Researcher: The target is a bacterial L-rhamnose isomerase, possibly one domain of it: MISEKLDPAHHIDAVESKLFGIGAESYTVGSNEFYLGYATSRQTALCLDAGHFHPTEVISDKISSAMLYVPRLLLHVSRPVRWDSDHVVLLDDETQAIAGEIVRNNLFNRVHIGLDFFDASINRIAAWVIGTRNMKKALLRALLEPTEMLRKIEESGDYTARLALLEEQKCLPWQAVWETYCQRNDVPADASWLNNVRNYEQQILSQR

The starting design is a 78-residue minibinder: FPGLLVTLDGYTYDVLDASQADMPDHTAIAYTLRREDDDGNDQYYLLIRIYSPSGDLLFSFAVALSADDAQQVIDFFN

Predicted structure:
Amino acid sequence: MISEKLDPAHHIDAVESKLFGIGAESYTVGSNEFYLGYATSRQTALCLDAGHFHPTEVISDKISSAMLYVPRLLLHVSRPVRWDSDHVVLLDDETQAIAGEIVRNNLFNRVHIGLDFFDASINRIAAWVIGTRNMKKALLRALLEPTEMLRKIEESGDYTARLALLEEQKCLPWQAVWETYCQRNDVPADASWLNNVRNYEQQILSQR
Amino acid sequence: FPGLLVTLDGYTYDVLDASQADMPDHTAIAYTLRREDDDGNDQYYLLIRIYSPSGDLLFSFAVALSADDAQQVIDFFN
Repeated sequence: MISEKLDPAHHIDAVESKLFGIGAESYTVGSNEFYLGYATSRQTALCLDAGHFHPTEVISDKISSAMLYVPRLLLHVSRPVRWDSDHVVLLDDETQAIAGEIVRNNLFNRVHIGLDFFDASINRIAAWVIGTRNMKKALLRALLEPTEMLRKIEESGDYTARLALLEEQKCLPWQAVWETYCQRNDVPADASWLNNVRNYEQQILSQR
Repeated sequence: FPGLLVTLDGYTYDVLDASQADMPDHTAIAYTLRREDDDGNDQYYLLIRIYSPSGDLLFSFAVALSADDAQQVIDFFN
């Protein structure tokens, strides 16, 4: 339930929606449209949580329209496989779409990304590393899209050229781009980071 | 990078930023480039080049960037 006691002059919080219809527990929830209107009228941040929408809905479709009305947007990025689930972010079409919306609309200063996921089937530290790396990979790819060429093609209505360009771009040497980023930031470009996670956990256990 | 220049498609560019990864079977270099064209407008690129261990150029591709995007790429790498 959204608190009507929010005080935007002293404490700025994001408001967020939650989908009805799952489980037997009683929930106090509201629609995304209500929270968008509330955040707009109060000029507060809006939170979009990928796990709080029906699995057929995506938060990437909501970013540009929400940013017309609210000053800041908080994104809780996860991979929802069912309502209110927070699986680890993969480098998939939705993650790419989220990154694209941020970059194309120059929203780095107004959109805040939280990697808020829980997956009991995998190591929690590794889950954070995987999700963080995937989101950074998606943002890097979005920064390197030929945005002006794509815009001109789209404005001319040449949707065949647009599709062709986007599909050919997928084969560019993104691994090499990622390698240069990783080297500059002194992190592994491959999965060898997992050895560091395992060594850390082994050290913690050995200190017991 | 004072004085560092890179040639792309017959034009010489100033290097605004560079990053390099030395991998066992290749070296990857990312350059953020700028050149003023004949009309006085700035042209920006990210250039990725992949070299063999012996120094042979294996692959080269460039992405045209706006001035704002070029700065965002530099900031993202930092």

How does it sit on the target?

Modeller: It cannot be placed with confidence, so its contacts are unknown. All structures and binding outcomes here are computed predictions, with no measurements behind them.

Researcher: The first trial is D17W, on binder strand 2. Is it predicted to improve on the start?

Modeller: No, it is a step backward. The pose stays uncertain, so contacts cannot say why.

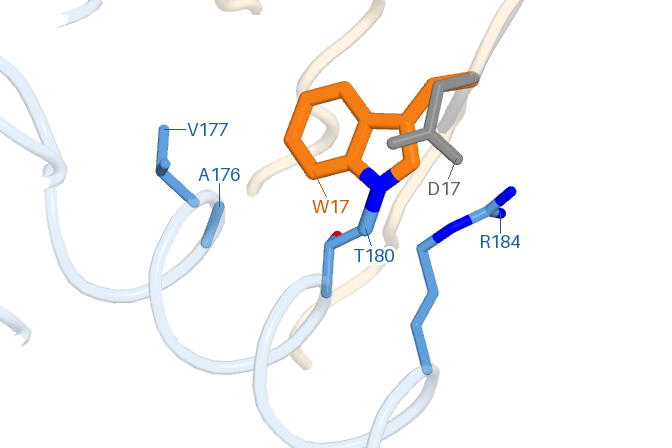
D17W near target Thr180 and Arg184, with the old binder laid onto the new pose, the old side chain gray, the new one orange and target residues blue. Throughout, dashed lines are the polar contacts of just the one model drawn; the text counts only contacts that most of the models share.

Researcher: Does S19N+A30L, on strands 2 and 3, outperform the start in predicted binding?

Modeller: No, they perform alike. Asn19 hydrogen-bonds to target Arg184 and Leu30 rests against target Thr180, but the pair brings no clear benefit and is not kept.

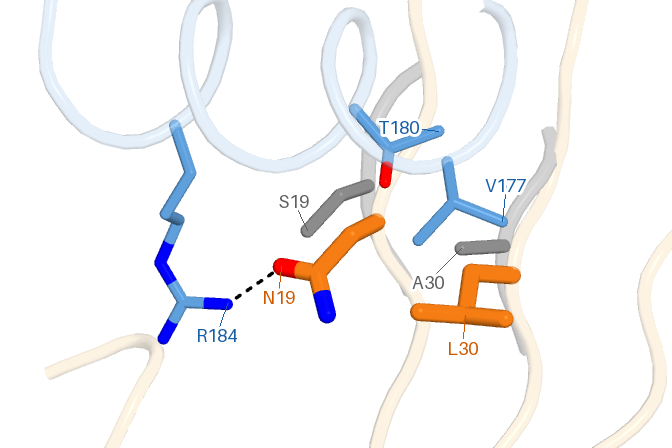
S19N+A30L with target Val177, Thr180 and Arg184.

Researcher: Does M23R+Q72L, on strand 2 and helix 1, weaken predicted binding?

Modeller: Yes, it does. With no reliable pose, neither change can be singled out.

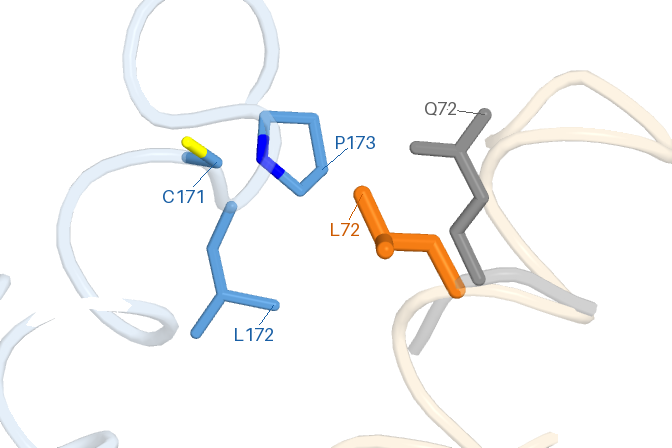
Q72L near target Cys171, Leu172 and Pro173, with the old binder laid onto the new pose.

Researcher: Is A21S, adding a hydroxyl on strand 2, a predicted improvement?

Modeller: No, a step backward, and the placement is too doubtful to suggest a cause.

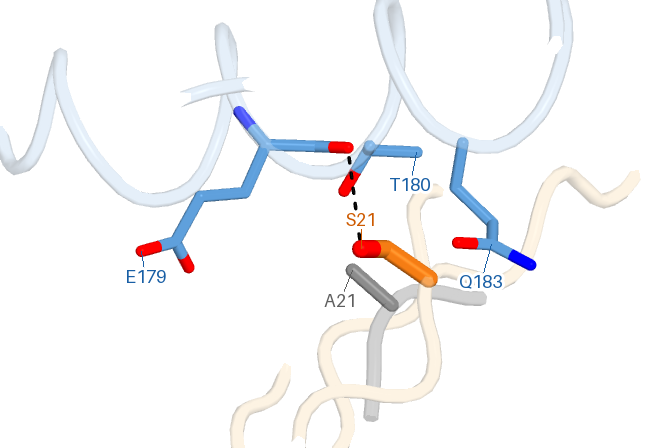
A21S with target Glu179, Thr180 and Gln183.

Researcher: A18E+M23E puts two acids on strand 2. Is it expected to outperform the start?

Modeller: No, it underperforms. The added negative charge may be unwelcome, but no dependable pose supports that guess.

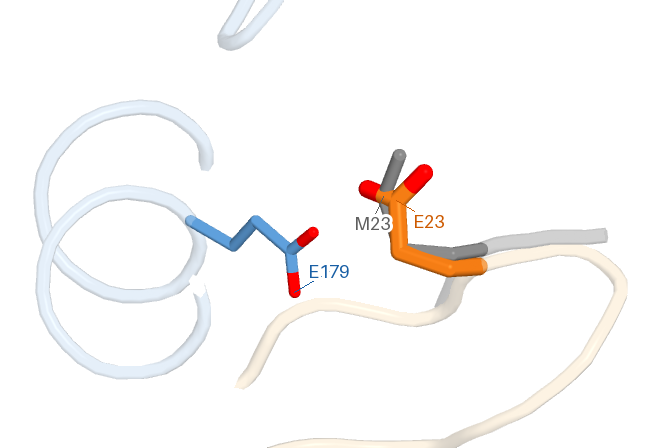
M23E with target Glu179.

Researcher: Does F61D, trading a ring for an acid on strand 5, weaken modelled binding?

Modeller: No, it is essentially unchanged, and the start remains the working design. Asp61 only grazes target Leu172, perhaps too lightly to matter.

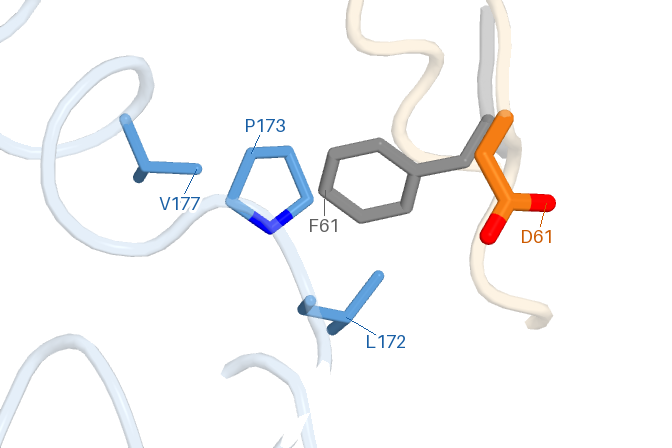
F61D with target Leu172, Pro173 and Val177.

Researcher: Is A28W, adding bulk on strand 3, predicted to be an improvement?

Modeller: No, a step backward. The binder has no settled position, leaving the loss unexplained.

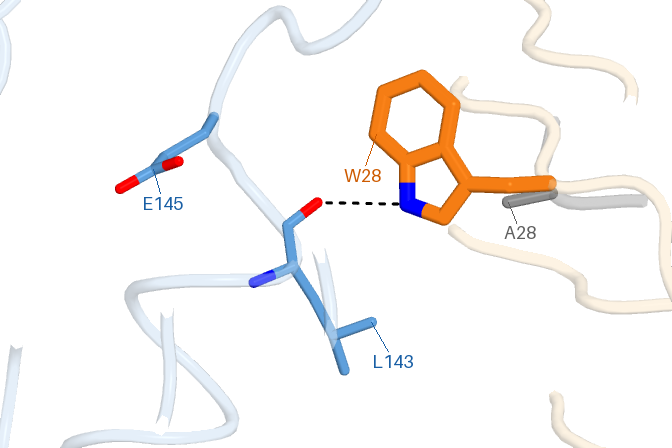
A28W near target Leu143 and Glu145, with the old binder laid onto the new pose.

Researcher: D69R replaces a helix 1 aspartate whose contacts are unknown. Does it outperform the working design in predicted binding?

Modeller: Yes, by a wide margin, and it becomes the working design. Arg69 lies against target Leu143 and hydrogen-bonds to that residue's backbone and to target Thr147. A longer side chain probably reaches packing and polar partners that a short aspartate cannot.

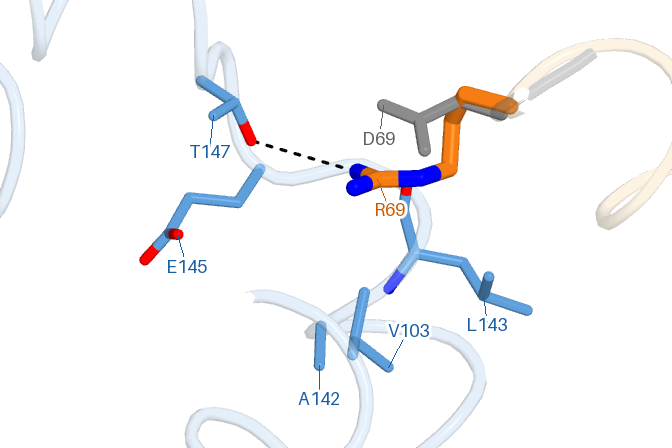
D69R with target Val103, Leu143 and Thr147.

Researcher: In that design, Leu46 on strand 4 touches target Leu144, and Phe61 touches target Leu172. Does L46F+F61D weaken predicted binding?

Modeller: No, it strengthens it, and both changes carry forward. Phe46 spans target Leu144 and Val177, while Asp61 stays against Leu172. Binder Ile48 gains target Pro173 and Ala176, binder Val63 shifts from target Leu144 to Pro146, and Arg69 loses its bond to the target backbone. The larger ring may fill the hydrophobic patch better, but neither change is tested alone in this background.

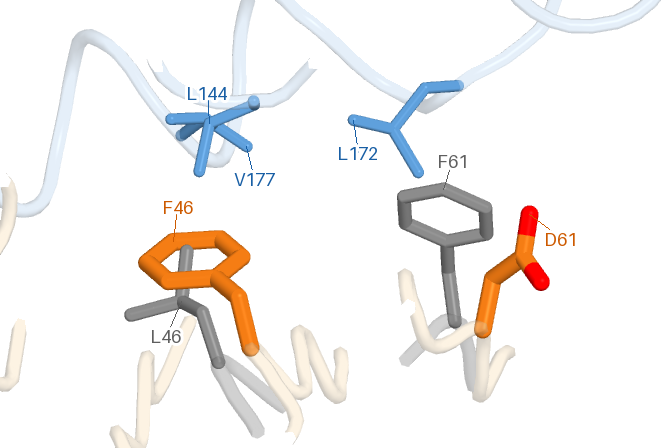
L46F+F61D with target Leu144, Leu172 and Val177.

Researcher: On strand 5, Phe59 rests on target Pro173, and Ala64 brushes target Glu145 and Pro146. Is F59R+A64P a predicted improvement?

Modeller: Yes, an improvement, and both are kept. Arg59 retains the Pro173 contact and hydrogen-bonds to the backbone of target Cys171. Pro64 sits against target Pro146, and binder Asp61 now also meets Pro173. The new bond, the closer proline packing or both could be responsible.

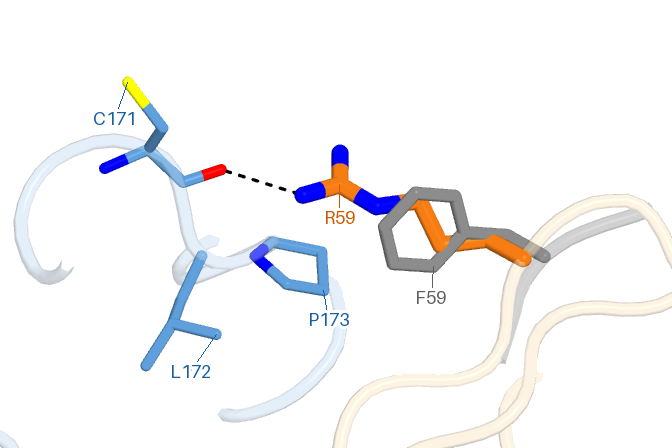
F59R with target Cys171, Leu172 and Pro173.

Researcher: Binder Ala30 touches target Thr180, and Phe46 covers target Leu144 and Val177. Is A30V+F46L expected to outperform the working design?

Modeller: No, they perform alike, so it is set aside. Leu46 keeps only Leu144, while Val30 touches both Thr180 and Val177, possibly compensating for the missing ring. Binder Arg69 gains bonds to the target backbone at Leu143 and Glu145, but binder Ile48 and Val73 lose target Ala176 and Leu144, respectively.

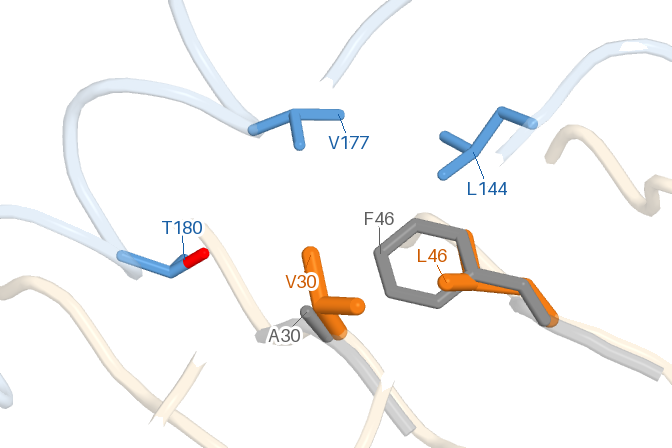
A30V+F46L with target Leu144, Val177 and Thr180.

Researcher: A30T+F77Q alters that same alanine and Phe77 on helix 1. Phe77 contacts target Leu140, Thr180, Tyr181 and Arg184, and its backbone bonds to target Asn185. Is predicted binding weaker?

Modeller: No, it is about the same, and the working design stands. Thr30 touches and hydrogen-bonds to Thr180. Gln77 keeps Tyr181 and Arg184, with its backbone bond moving to Arg184. Binder Leu65 gains target Leu144 and binder Val73 gains target Leu143, while Ile48 loses target Ala176. The gains may offset the lost aromatic packing.

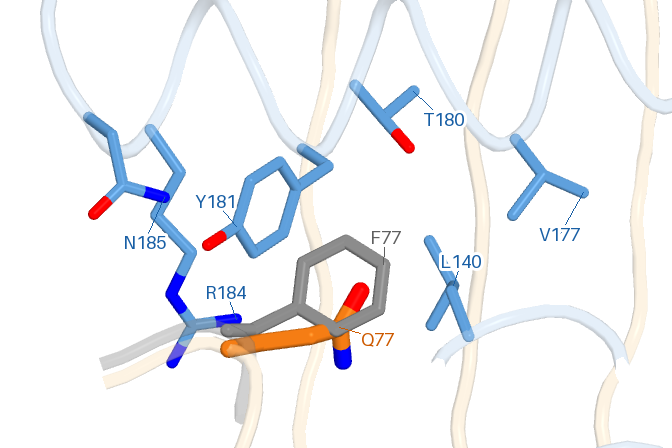
F77Q with target Leu140, Thr180, Tyr181, Arg184 and Asn185.

Researcher: Binder Arg69 lies against target Val103 and Leu143 and bonds to Thr147. Is the charge reversal R69E a predicted improvement?

Modeller: No, it is roughly equal, so arginine stays. Glu69 touches target Thr147 and hydrogen-bonds to the backbone there and at Glu148. Binder Pro64, Ser66 and Val73 gain target Met149, Glu148 and Leu143, respectively. Since either charge serves, reach seems to matter more than sign.

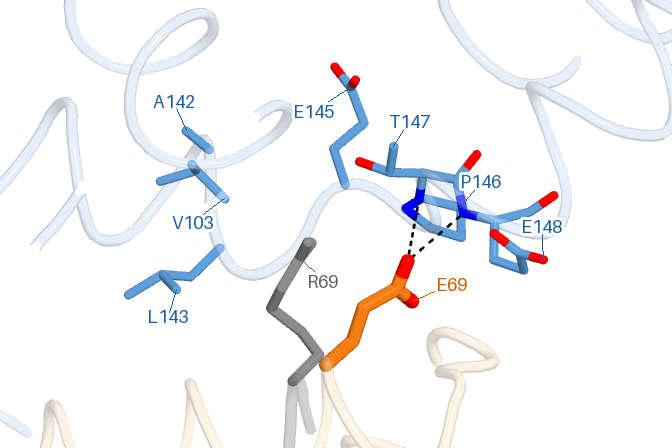
R69E with target Val103, Leu143, Thr147 and Glu148.

Researcher: Binder Ala28 touches target Ala176, and Ile48 on strand 4 touches target Pro173, Ala176 and Val177. Does A28P+I48A outperform the working design in modelled binding?

Modeller: No, they perform alike, and neither change is kept. Pro28 meets target Ala176 and Thr180, while Ala48 only skims Pro173 and Val177. The backbones of binder Asp22 and Phe77 gain bonds to target Gln183 and Arg184, respectively, while binder Ile50 and Gln72 lose target Pro173 and Leu143. Gains and losses plausibly cancel.

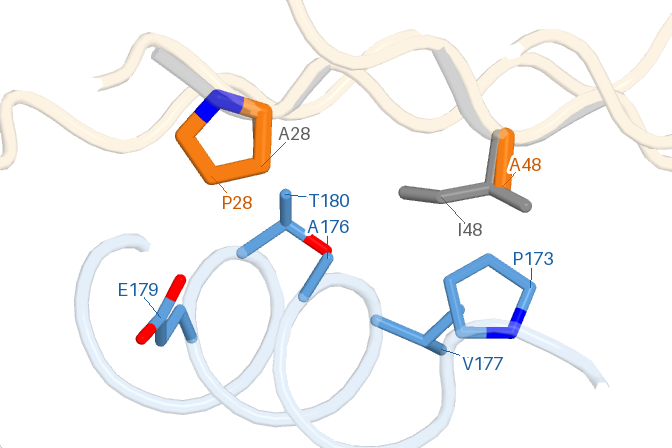
A28P+I48A with target Pro173, Ala176, Val177 and Thr180.

Researcher: A28G+R69Y replaces the alanine against target Ala176 and the arginine against target Val103, Leu143 and Thr147. Does it weaken predicted binding?

Modeller: No, it is effectively unchanged, and the working design stays. Gly28 scarcely reaches target Thr180, while Tyr69 covers the arginine's partners without the hydrogen bond. Binder Asp22 gains a backbone bond to target Gln183 and Leu65 meets target Leu144, but Gln72 loses its bond to target Asn106. Packing by a long side chain may suffice at binder position 69, though the paired change clouds that reading.

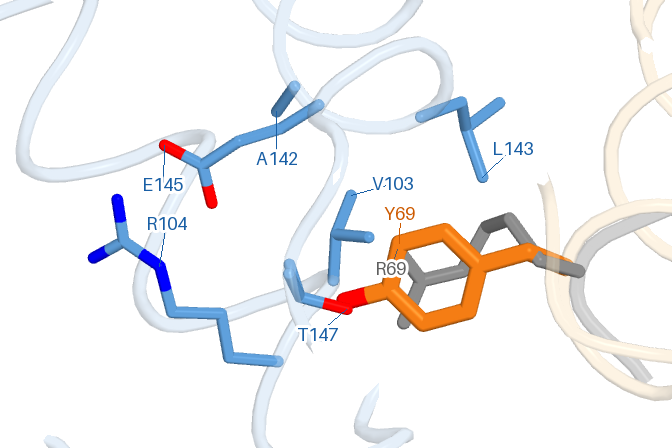
R69Y with target Val103, Leu143 and Thr147.

Researcher: Which design ranks best overall?

Modeller: The one carrying L46F+F59R+F61D+A64P+D69R, predicted to bind far better than the start: FPGLLVTLDGYTYDVLDASQADMPDHTAIAYTLRREDDDGNDQYYFLIRIYSPSGDLLRSDAVPLSADRAQQVIDFFN

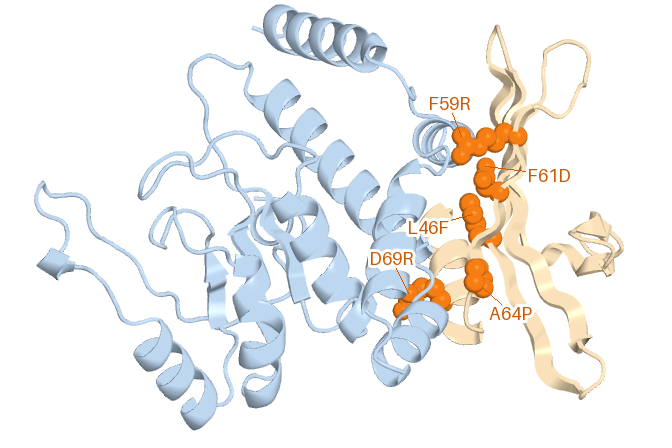
The whole final complex, with the target pale blue, the binder pale orange and side chains that differ from the start as orange spheres.

Researcher: What does this target want from a binder?

Modeller: The predictions most clearly favor a long side chain at binder position 69, beside target Leu143 and Thr147. Arginine and glutamate fare similarly, as does tyrosine in a paired change.

They also favor hydrophobic cover of the target's helices. Binder Phe46, Ile48 and Val73 cover the patch around target Leu144 and Val177, while Phe76 and Phe77 meet target Leu140 and Tyr181. Against the target's loops, binder Arg59 and Asp61 sit at Pro173 and binder Pro64 at Pro146, though each is supported only as part of a pair. Polar contacts complete the modelled interface, including a salt bridge from binder Asp17 to target Arg184 and a hydrogen bond from binder His26 to target Glu179.

Binder positions 28, 30, 46, 48 and 77 tolerate some paired substitutions. The predictions argue against the short aspartate at 69 and, on evidence from the poorly placed start alone, against tryptophan at 17 or 28, serine at 21, M23R+Q72L and A18E+M23E.